# Side-chain changes in a nanobody directed at an Oxalobacteraceae protein

The target was a carboxypeptidase regulatory-like domain-containing protein from Oxalobacteraceae, possibly represented here by a single domain.

Target sequence: MQIPVAGAAPSEVTSGQATYISGGVGSDEAAEMKSMASRYALEVVSVVKTEPREEYTADFRILIRDKTGKTVVDAVSEGPFFLANLPDGSYQVEAIQNDLRKLQRVLIKKGTHQRLVFVWPR

Starting nanobody (VHH) sequence: QVQLAETGGGLVQPGGARTLSCAASESISNMVTVGWYRQAPGKPRELVAEIFSLGLIDYGDSLKGRFTISRDNAANTVNLQMNNLAPEDTALYYCNAVVDPDGNDYNYWGQGTQVTVSS

Predicted structure:
């Protein structure tokens, strides 16, 4: 090979009424994820505290539940950036890495963008 | 409760520069992130820049290196230097902070300061 492949393009996944895409491993893919973020209502960014400064980190699990407690997304992010479109409503976004769990709440409304950052200890 | 106060907005000519400042009611050196977002009319709010407690900096897409974030721990402010401003930079600019007092992340927002670049 041949034609250089820009790092494998992240693939969008549909789960019920949710669509999501994740990635950002490497600088080209990170730039691609950043350029797409405004097309999604929800952006989740994962960062770990390391020396001498924080780094983006992948392989966290995302669970998104609607206001009734129903899980509408259950995915392992393939990179430090996770982008999702969801129907309008209130959601709980739970991120899990290395047995640590963090929770943030978000209101999803068409035409808006919510950016959540989860920062993990070393 | 963290309170954030933005200053430095106003009218600016295309090609001009402006520095925004955000004063926080608690020490910014202990915050998970501090930074700036903006929202233009009819568009979703977007990241402009943020700085993490250990020094990682992230800039929003399409700023083309024109904006620089810094924090001043002595003044307890986070500052955004904006250069070569264009009409598309017209927006309400918000300061944002994330704190972690108990293992959960909490977001706080300022009321915003308007930057208007004349066309």

The site lay mainly on β-strands, where the target's hydrophobic Val47, Val117 and Val119 were accompanied by Lys49, Glu54, Tyr56, Lys102, Gln104 and Arg115. Neighbouring loops and a helix bearing Lys34 completed it. Numbering is sequential along each chain and follows no antibody scheme.

All structures and binding outcomes were computed from modelled interfaces, and none was measured. Each design was built on, and compared with, the best so far, termed the working design.

## 1. Asp100 to Tyr and Asp105 to Glu

When these CDR3 changes were examined together, the predicted result was a large loss of binding relative to the starting nanobody. Both aspartates had formed salt bridges with the target's Lys102. Tyr100 instead hydrogen-bonded to the backbone of target Val117, and Glu105 to target Gln104, while the binder's Gly103 and Asn107 lost their hydrogen bonds. Releasing Lys102 was a plausible cause, although the changes could not be separated.

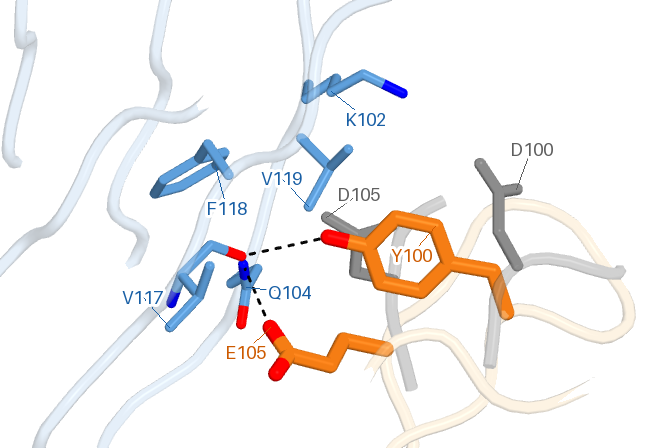
Asp100 to Tyr and Asp105 to Glu near target Lys102, Gln104 and Val117, with old side chains gray, new ones orange and target residues blue. Each close-up shows one of several predicted models, with close polar atoms joined by dashes; the description keeps to bonds found in a majority of the models.

## 2. Ser53 to Trp

The binder with Ser53 to Trp in CDR2 was predicted to fall far short of the working design. Serine had hydrogen-bonded to the target's Glu54 through both backbone and side chain. Tryptophan kept the backbone bond and leaned against target Lys49, where its broad indole may have been difficult to accommodate.

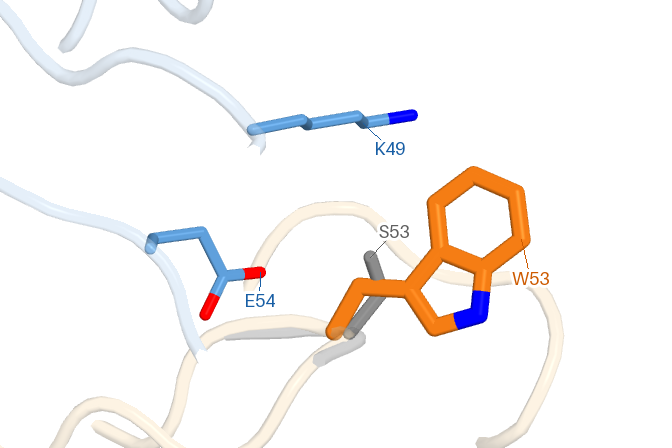
Ser53 to Trp beside target Lys49 and Glu54.

## 3. Asp105 to Lys

Asp105 to Lys in CDR3 brought a severe predicted impairment. The lysine still touched the target's Gln104, but neither it nor the binder's Asp100 paired with target Lys102. Farther away, framework Tyr37 lost its hydrogen bond to target Arg115. Reversing the charge near Lys102 probably unsettled the loop's attachment.

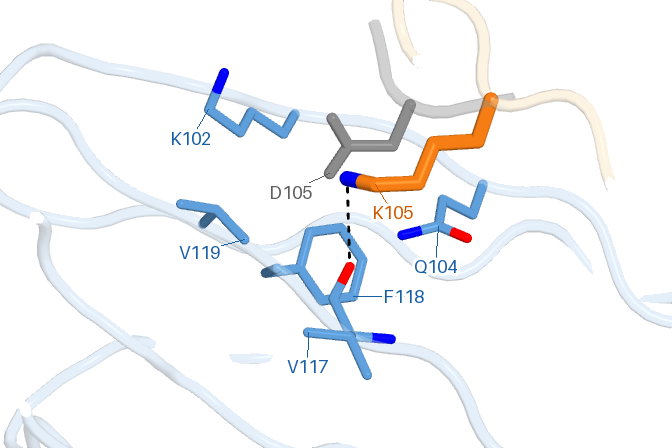
Asp105 to Lys near target Lys102 and Gln104.

## 4. Asp58 to Trp and Asp105 to Glu

With these changes in CDR2 and CDR3, binding was expected to decrease sharply. Asp58 had formed salt bridges with the target's Lys34 and Arg115 and a hydrogen bond with its Tyr56, whereas tryptophan merely rested against Lys34. Glu105 again bonded to target Gln104 without bridging to Lys102, suggesting that the longer acid placed its charge less well. Either change could have caused the decline.

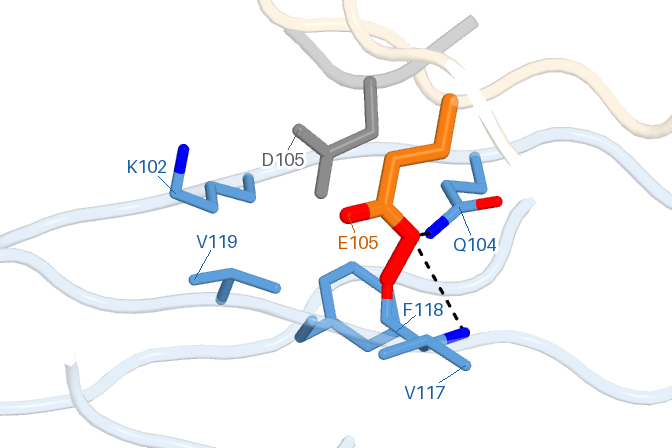
Asp105 to Glu, one of this design's changes, near target Lys102 and Gln104.

## 5. Ser53 to Tyr

Following Ser53 to Tyr in CDR2, the modelled complex showed essentially unchanged binding, and the working design was retained. Like tryptophan, tyrosine kept only the backbone hydrogen bond to the target's Glu54, so the serine hydroxyl appeared dispensable. Tyrosine did not press against target Lys49, which may explain why the two aromatic residues fared differently.

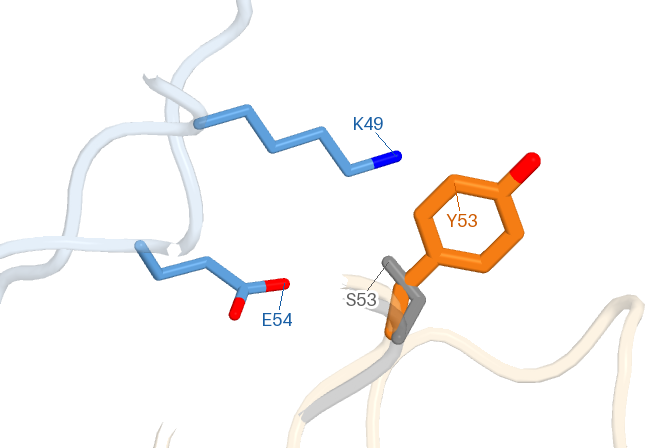
Ser53 to Tyr beside target Lys49 and Glu54.

## 6. Leu56 to Asp and Asp58 to Asn

Binding was next assessed for this CDR2 pair, and the prediction was a heavy loss. The model could not place the binder reliably, so the new contacts were unknown. Leu56 had lain against the target's Glu54 and Tyr56. An acid there might have repelled Glu54, while Asn58 lacked the charge that had attracted target Lys34 and Arg115.

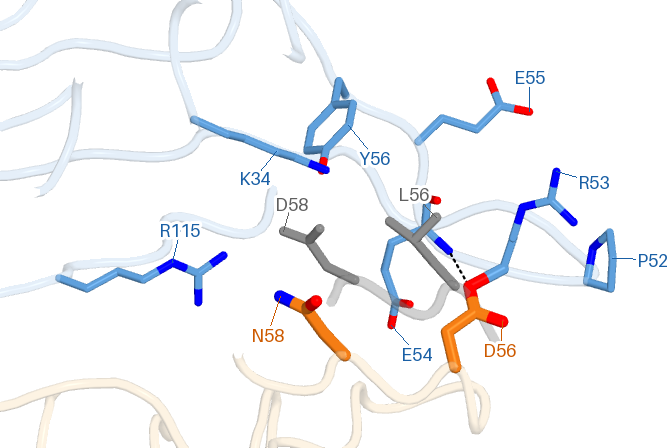
Leu56 to Asp and Asp58 to Asn, with target Lys34, Glu54, Tyr56 and Arg115.

## 7. Leu54 to Phe

The nanobody carrying Leu54 to Phe in CDR2 was predicted to underperform the working design by a wide margin. Leucine had nestled among the target's Lys49, Arg53 and Glu54, its backbone bonded to the last. No dependable arrangement emerged with phenylalanine. A rigid ring perhaps fitted this space poorly, though there were no contacts to confirm it.

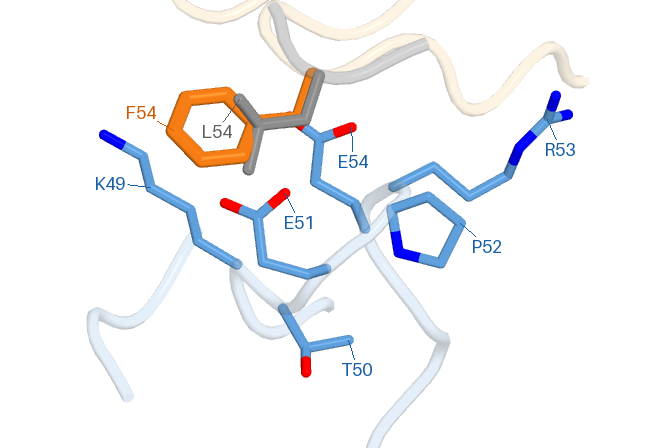
Leu54 to Phe near target Lys49, Arg53 and Glu54.

## 8. Leu56 to Ile and Asp105 to Gly

For this combination of CDR2 and CDR3 changes, the forecast was a major impairment. The binder's position on the target became uncertain. Isoleucine branches closer to the backbone than leucine, which might have disturbed the fit against target Glu54 and Tyr56, and glycine removed a charged partner of target Lys102. Their separate effects remained unresolved.

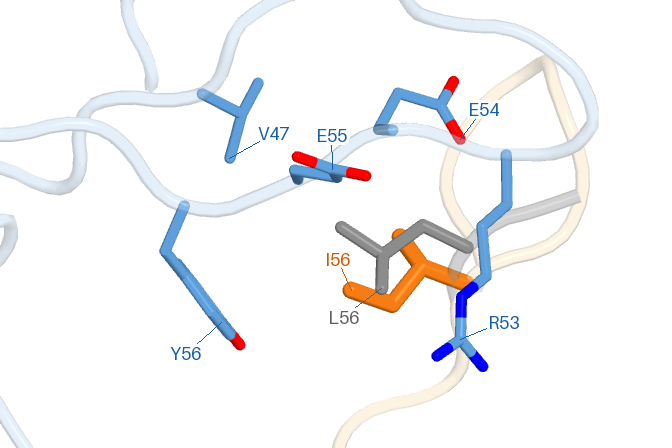
Leu56 to Ile, one of this design's changes, near target Glu54 and Tyr56.

## 9. Phe52 to Ile and Leu54 to Val

Once both CDR2 changes were introduced, binding was expected to drop far below that of the working design. Phe52 had covered the target's Val47, Glu54, Val117 and Val119, and Leu54 had reached its Lys49 and Arg53. The smaller, β-branched replacements may have left these surfaces poorly filled, but the modelled complex was too uncertain to show this.

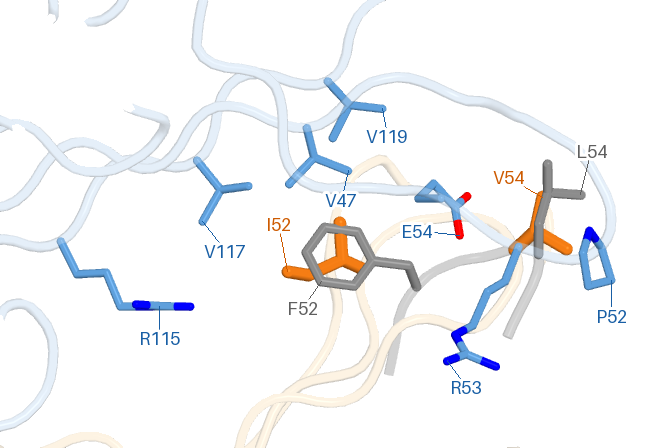
Phe52 to Ile and Leu54 to Val, with target Val47, Arg53, Glu54, Val117 and Val119.

## 10. Leu56 to Tyr

After Leu56 to Tyr in CDR2, the complex showed impaired predicted binding. The new ring preserved leucine's contacts with target Glu54 and Tyr56, added a hydrogen bond to the latter, and reached target Arg53. These contacts did not explain the decline, and additional interactions evidently did not guarantee a better design.

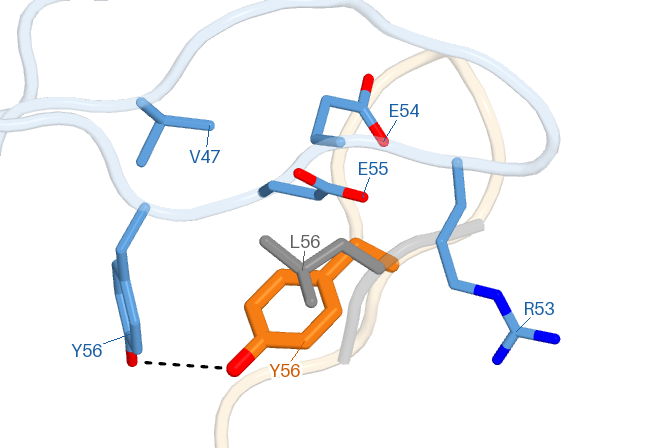
Leu56 to Tyr beside target Arg53, Glu54 and Tyr56.

## 11. Leu56 to Ile and Tyr59 to Phe

Examination of these conservative CDR2 changes gave a large predicted loss of binding. No trustworthy complex was obtained. Tyr59 had only grazed the target's Lys34, whereas Leu56 had been closely engaged with its Glu54 and Tyr56. Suspicion therefore fell on Ile56, shared with design 8, although it was never tested alone.

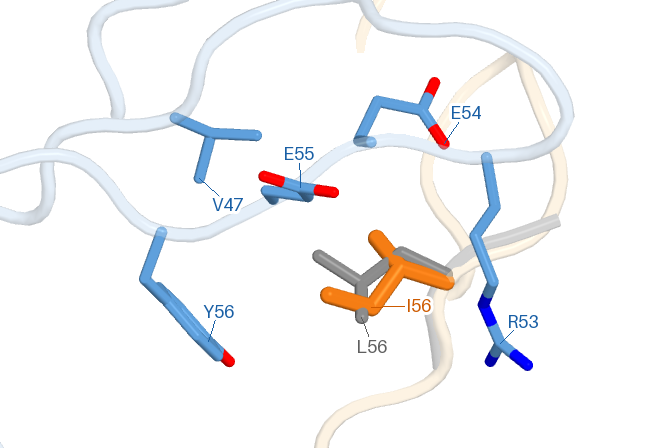
Leu56 to Ile, without its accompanying change, near target Glu54 and Tyr56.

## 12. Glu50 to Arg and Ser53 to Arg

The binder with both arginines in CDR2 was predicted to perform much worse than the working design. Glu50 had paired with the target's Arg115. Its replacement found target Glu43 but brought positive charge close to Arg115, which also lost its bridge to the binder's Asp58. The arginine at position 53 kept its backbone bond but approached target Lys49. Repulsion at either place could have contributed.

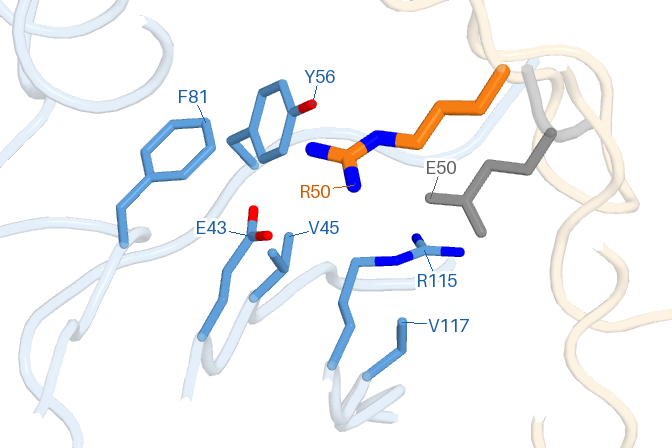
Glu50 to Arg, one of this design's changes, near target Glu43 and Arg115.

## 13. Val32 to Phe and Leu56 to Lys

The predicted effect of these CDR1 and CDR2 changes was an improvement, and the pair was carried into the working design. Phe32 kept valine's contact with the target's Val119 and extended to its Lys49. Lys56 reproduced leucine's contacts with target Glu54 and Tyr56, presumably through its long aliphatic stem, without forming a salt bridge. In CDR3, Asp105 settled against target Lys102 while Gly103 lost its bond to that residue. Neither change could be credited alone.

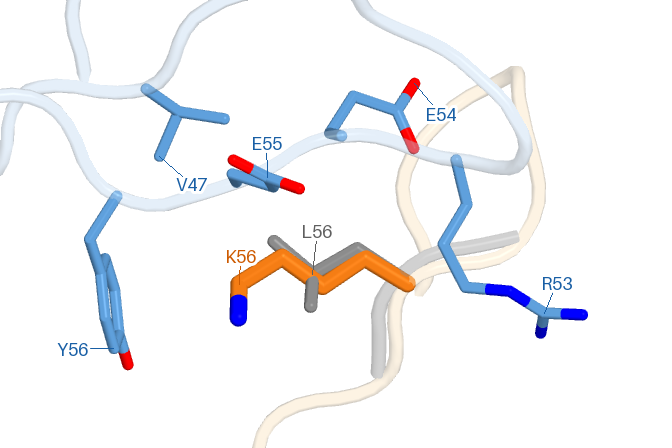
Leu56 to Lys, one of this design's changes, beside target Glu54 and Tyr56.

## 14. Asp105 to Gly

With Asp105 to Gly alone in CDR3, binding was expected to fall steeply. In the working design, the aspartate had lain against the target's Lys102 and Gln104, forming a salt bridge with Lys102 and a hydrogen bond with the backbone of Val119. Glycine retained only a faint contact with Gln104. The short acidic side chain thus appeared to anchor the loop.

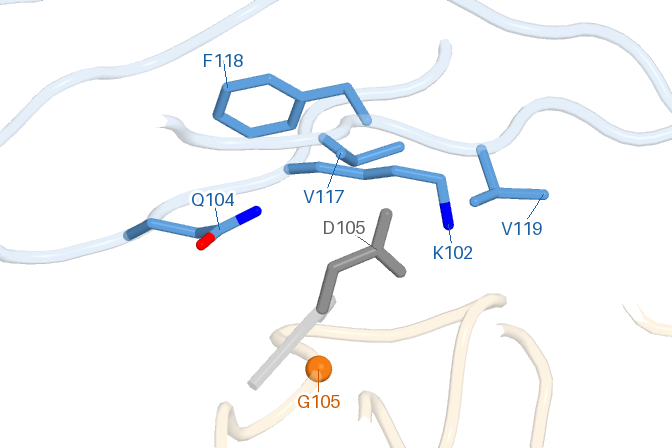
Asp105 to Gly near target Lys102, Gln104 and Val119.

## 15. Phe32 to Arg and Gly103 to Glu

Following these changes in CDR1 and CDR3, the modelled complex bound less well. Arg32 maintained contact with the target's Val119 but set a positive charge near Lys49, where the phenyl ring had rested. Gly103 had only skimmed target Arg101 and Lys102, and Glu103 scarcely reached target Leu103. Repulsion from Lys49 was a reasonable explanation, although losing glycine's flexibility might also have mattered.

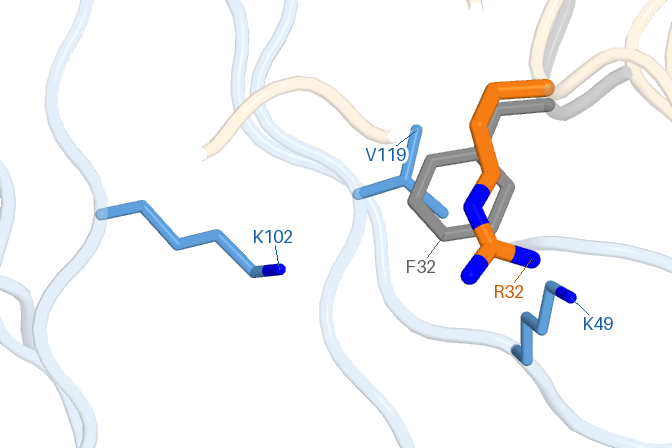
Phe32 to Arg, one of this design's changes, near target Lys49 and Val119.

## 16. Lys56 to Ser

When Lys56 to Ser in CDR2 was evaluated, the result was a large predicted loss. Serine made additional hydrogen bonds to the target's Glu54 but no longer reached its Tyr56, and the binder's Gly55 lost its backbone bond to Glu54. The position seemed to need the reach of leucine or lysine more than extra polar contacts.

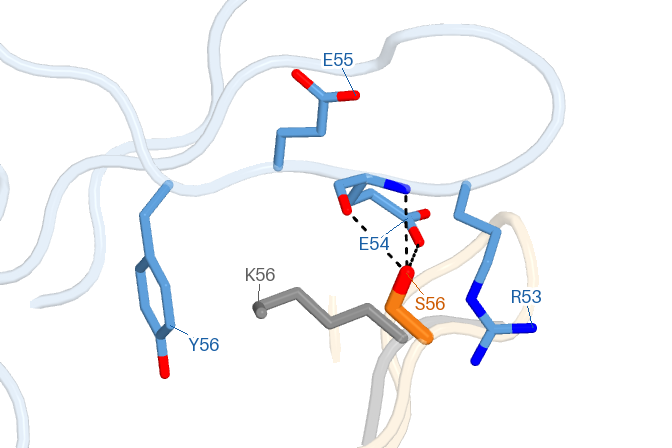
Lys56 to Ser beside target Glu54 and Tyr56.

## 17. Phe32 to Glu

The binder with Phe32 to Glu in CDR1 was predicted to outbind the working design, and replaced it. Glutamate preserved the contact with the target's Val119 and turned the simple contact with Lys49 into a salt bridge. The binder's Asp58 also closed against target Tyr56, and Gly103 regained its bond to target Lys102. Charge complementarity was the likely benefit, consistent with the decline of the Arg32 design.

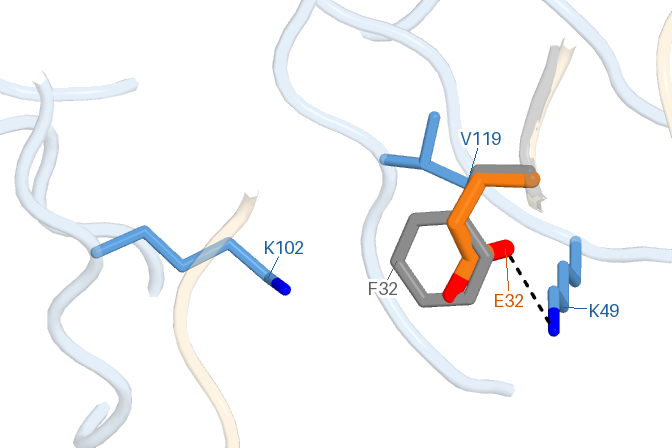
Phe32 to Glu near target Lys49 and Val119.

## 18. Glu32 to Thr and Phe52 to Ile

Together, these CDR1 and CDR2 changes gave a severe predicted impairment. Thr32 still touched the target's Val119 but could not bridge to Lys49. Ile52 kept target Val47 and Glu54 but lost Val117 and Val119. Gains elsewhere, including a salt bridge from the binder's Asp58 to target Arg115, did not compensate. The lost charge pair and reduced hydrophobic cover may both have contributed.

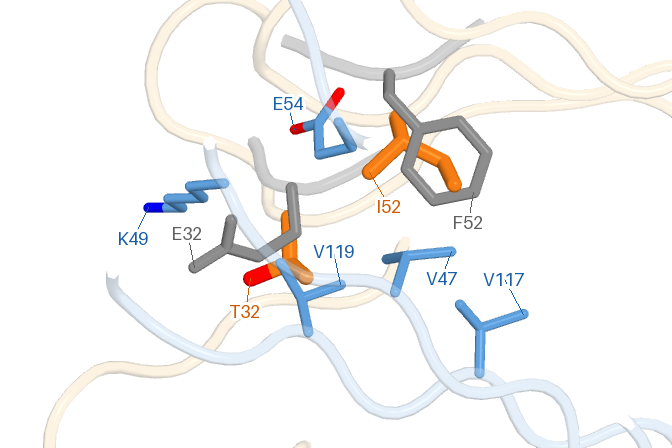
Glu32 to Thr and Phe52 to Ile, with target Val47, Lys49, Val117 and Val119.

## The resulting design and the target's preferences

Design 17 was the best overall, differing from the start by Val32 to Glu and Leu56 to Lys. Its interface was modelled with confidence, and its predicted binding was far better than that of the starting nanobody.

Final sequence: QVQLAETGGGLVQPGGARTLSCAASESISNMETVGWYRQAPGKPRELVAEIFSLGKIDYGDSLKGRFTISRDNAANTVNLQMNNLAPEDTALYYCNAVVDPDGNDYNYWGQGTQVTVSS

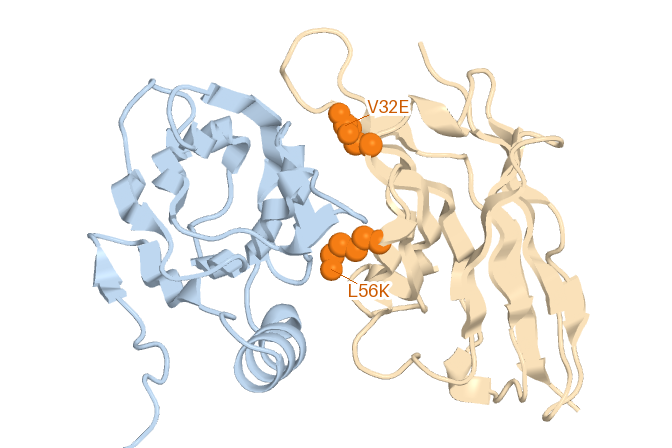
The whole final complex, with the target pale blue, the binder pale orange and the side chains that differ from the start as orange spheres.

The predictions favored acidic binder residues opposite the target's positive charges: Glu32 at Lys49, Glu50 at Arg115, and Asp100 and Asp105 at Lys102. Single changes supported this at positions 32 and 105, while the others were altered only in pairs. The same caveat applied to Asp58, which in the final model engaged target Tyr56 without its original salt bridges. Framework Tyr37 and Leu47 also met target Arg115 but were never varied.

In CDR2, the predictions favored backbone hydrogen bonds from positions 53 to 56 to the target's Glu54, with Phe52 covering the target's valines and leucine retained at 54. Position 56 suited a long, flexible side chain, lysine or leucine, lying against target Tyr56, and position 53 accepted serine or tyrosine. They disfavored positive charge facing target Lys49, Lys102 or Arg115, tryptophan at 53, phenylalanine at 54, serine or tyrosine at 56 and, less certainly, β-branched residues at 52, 54 and 56.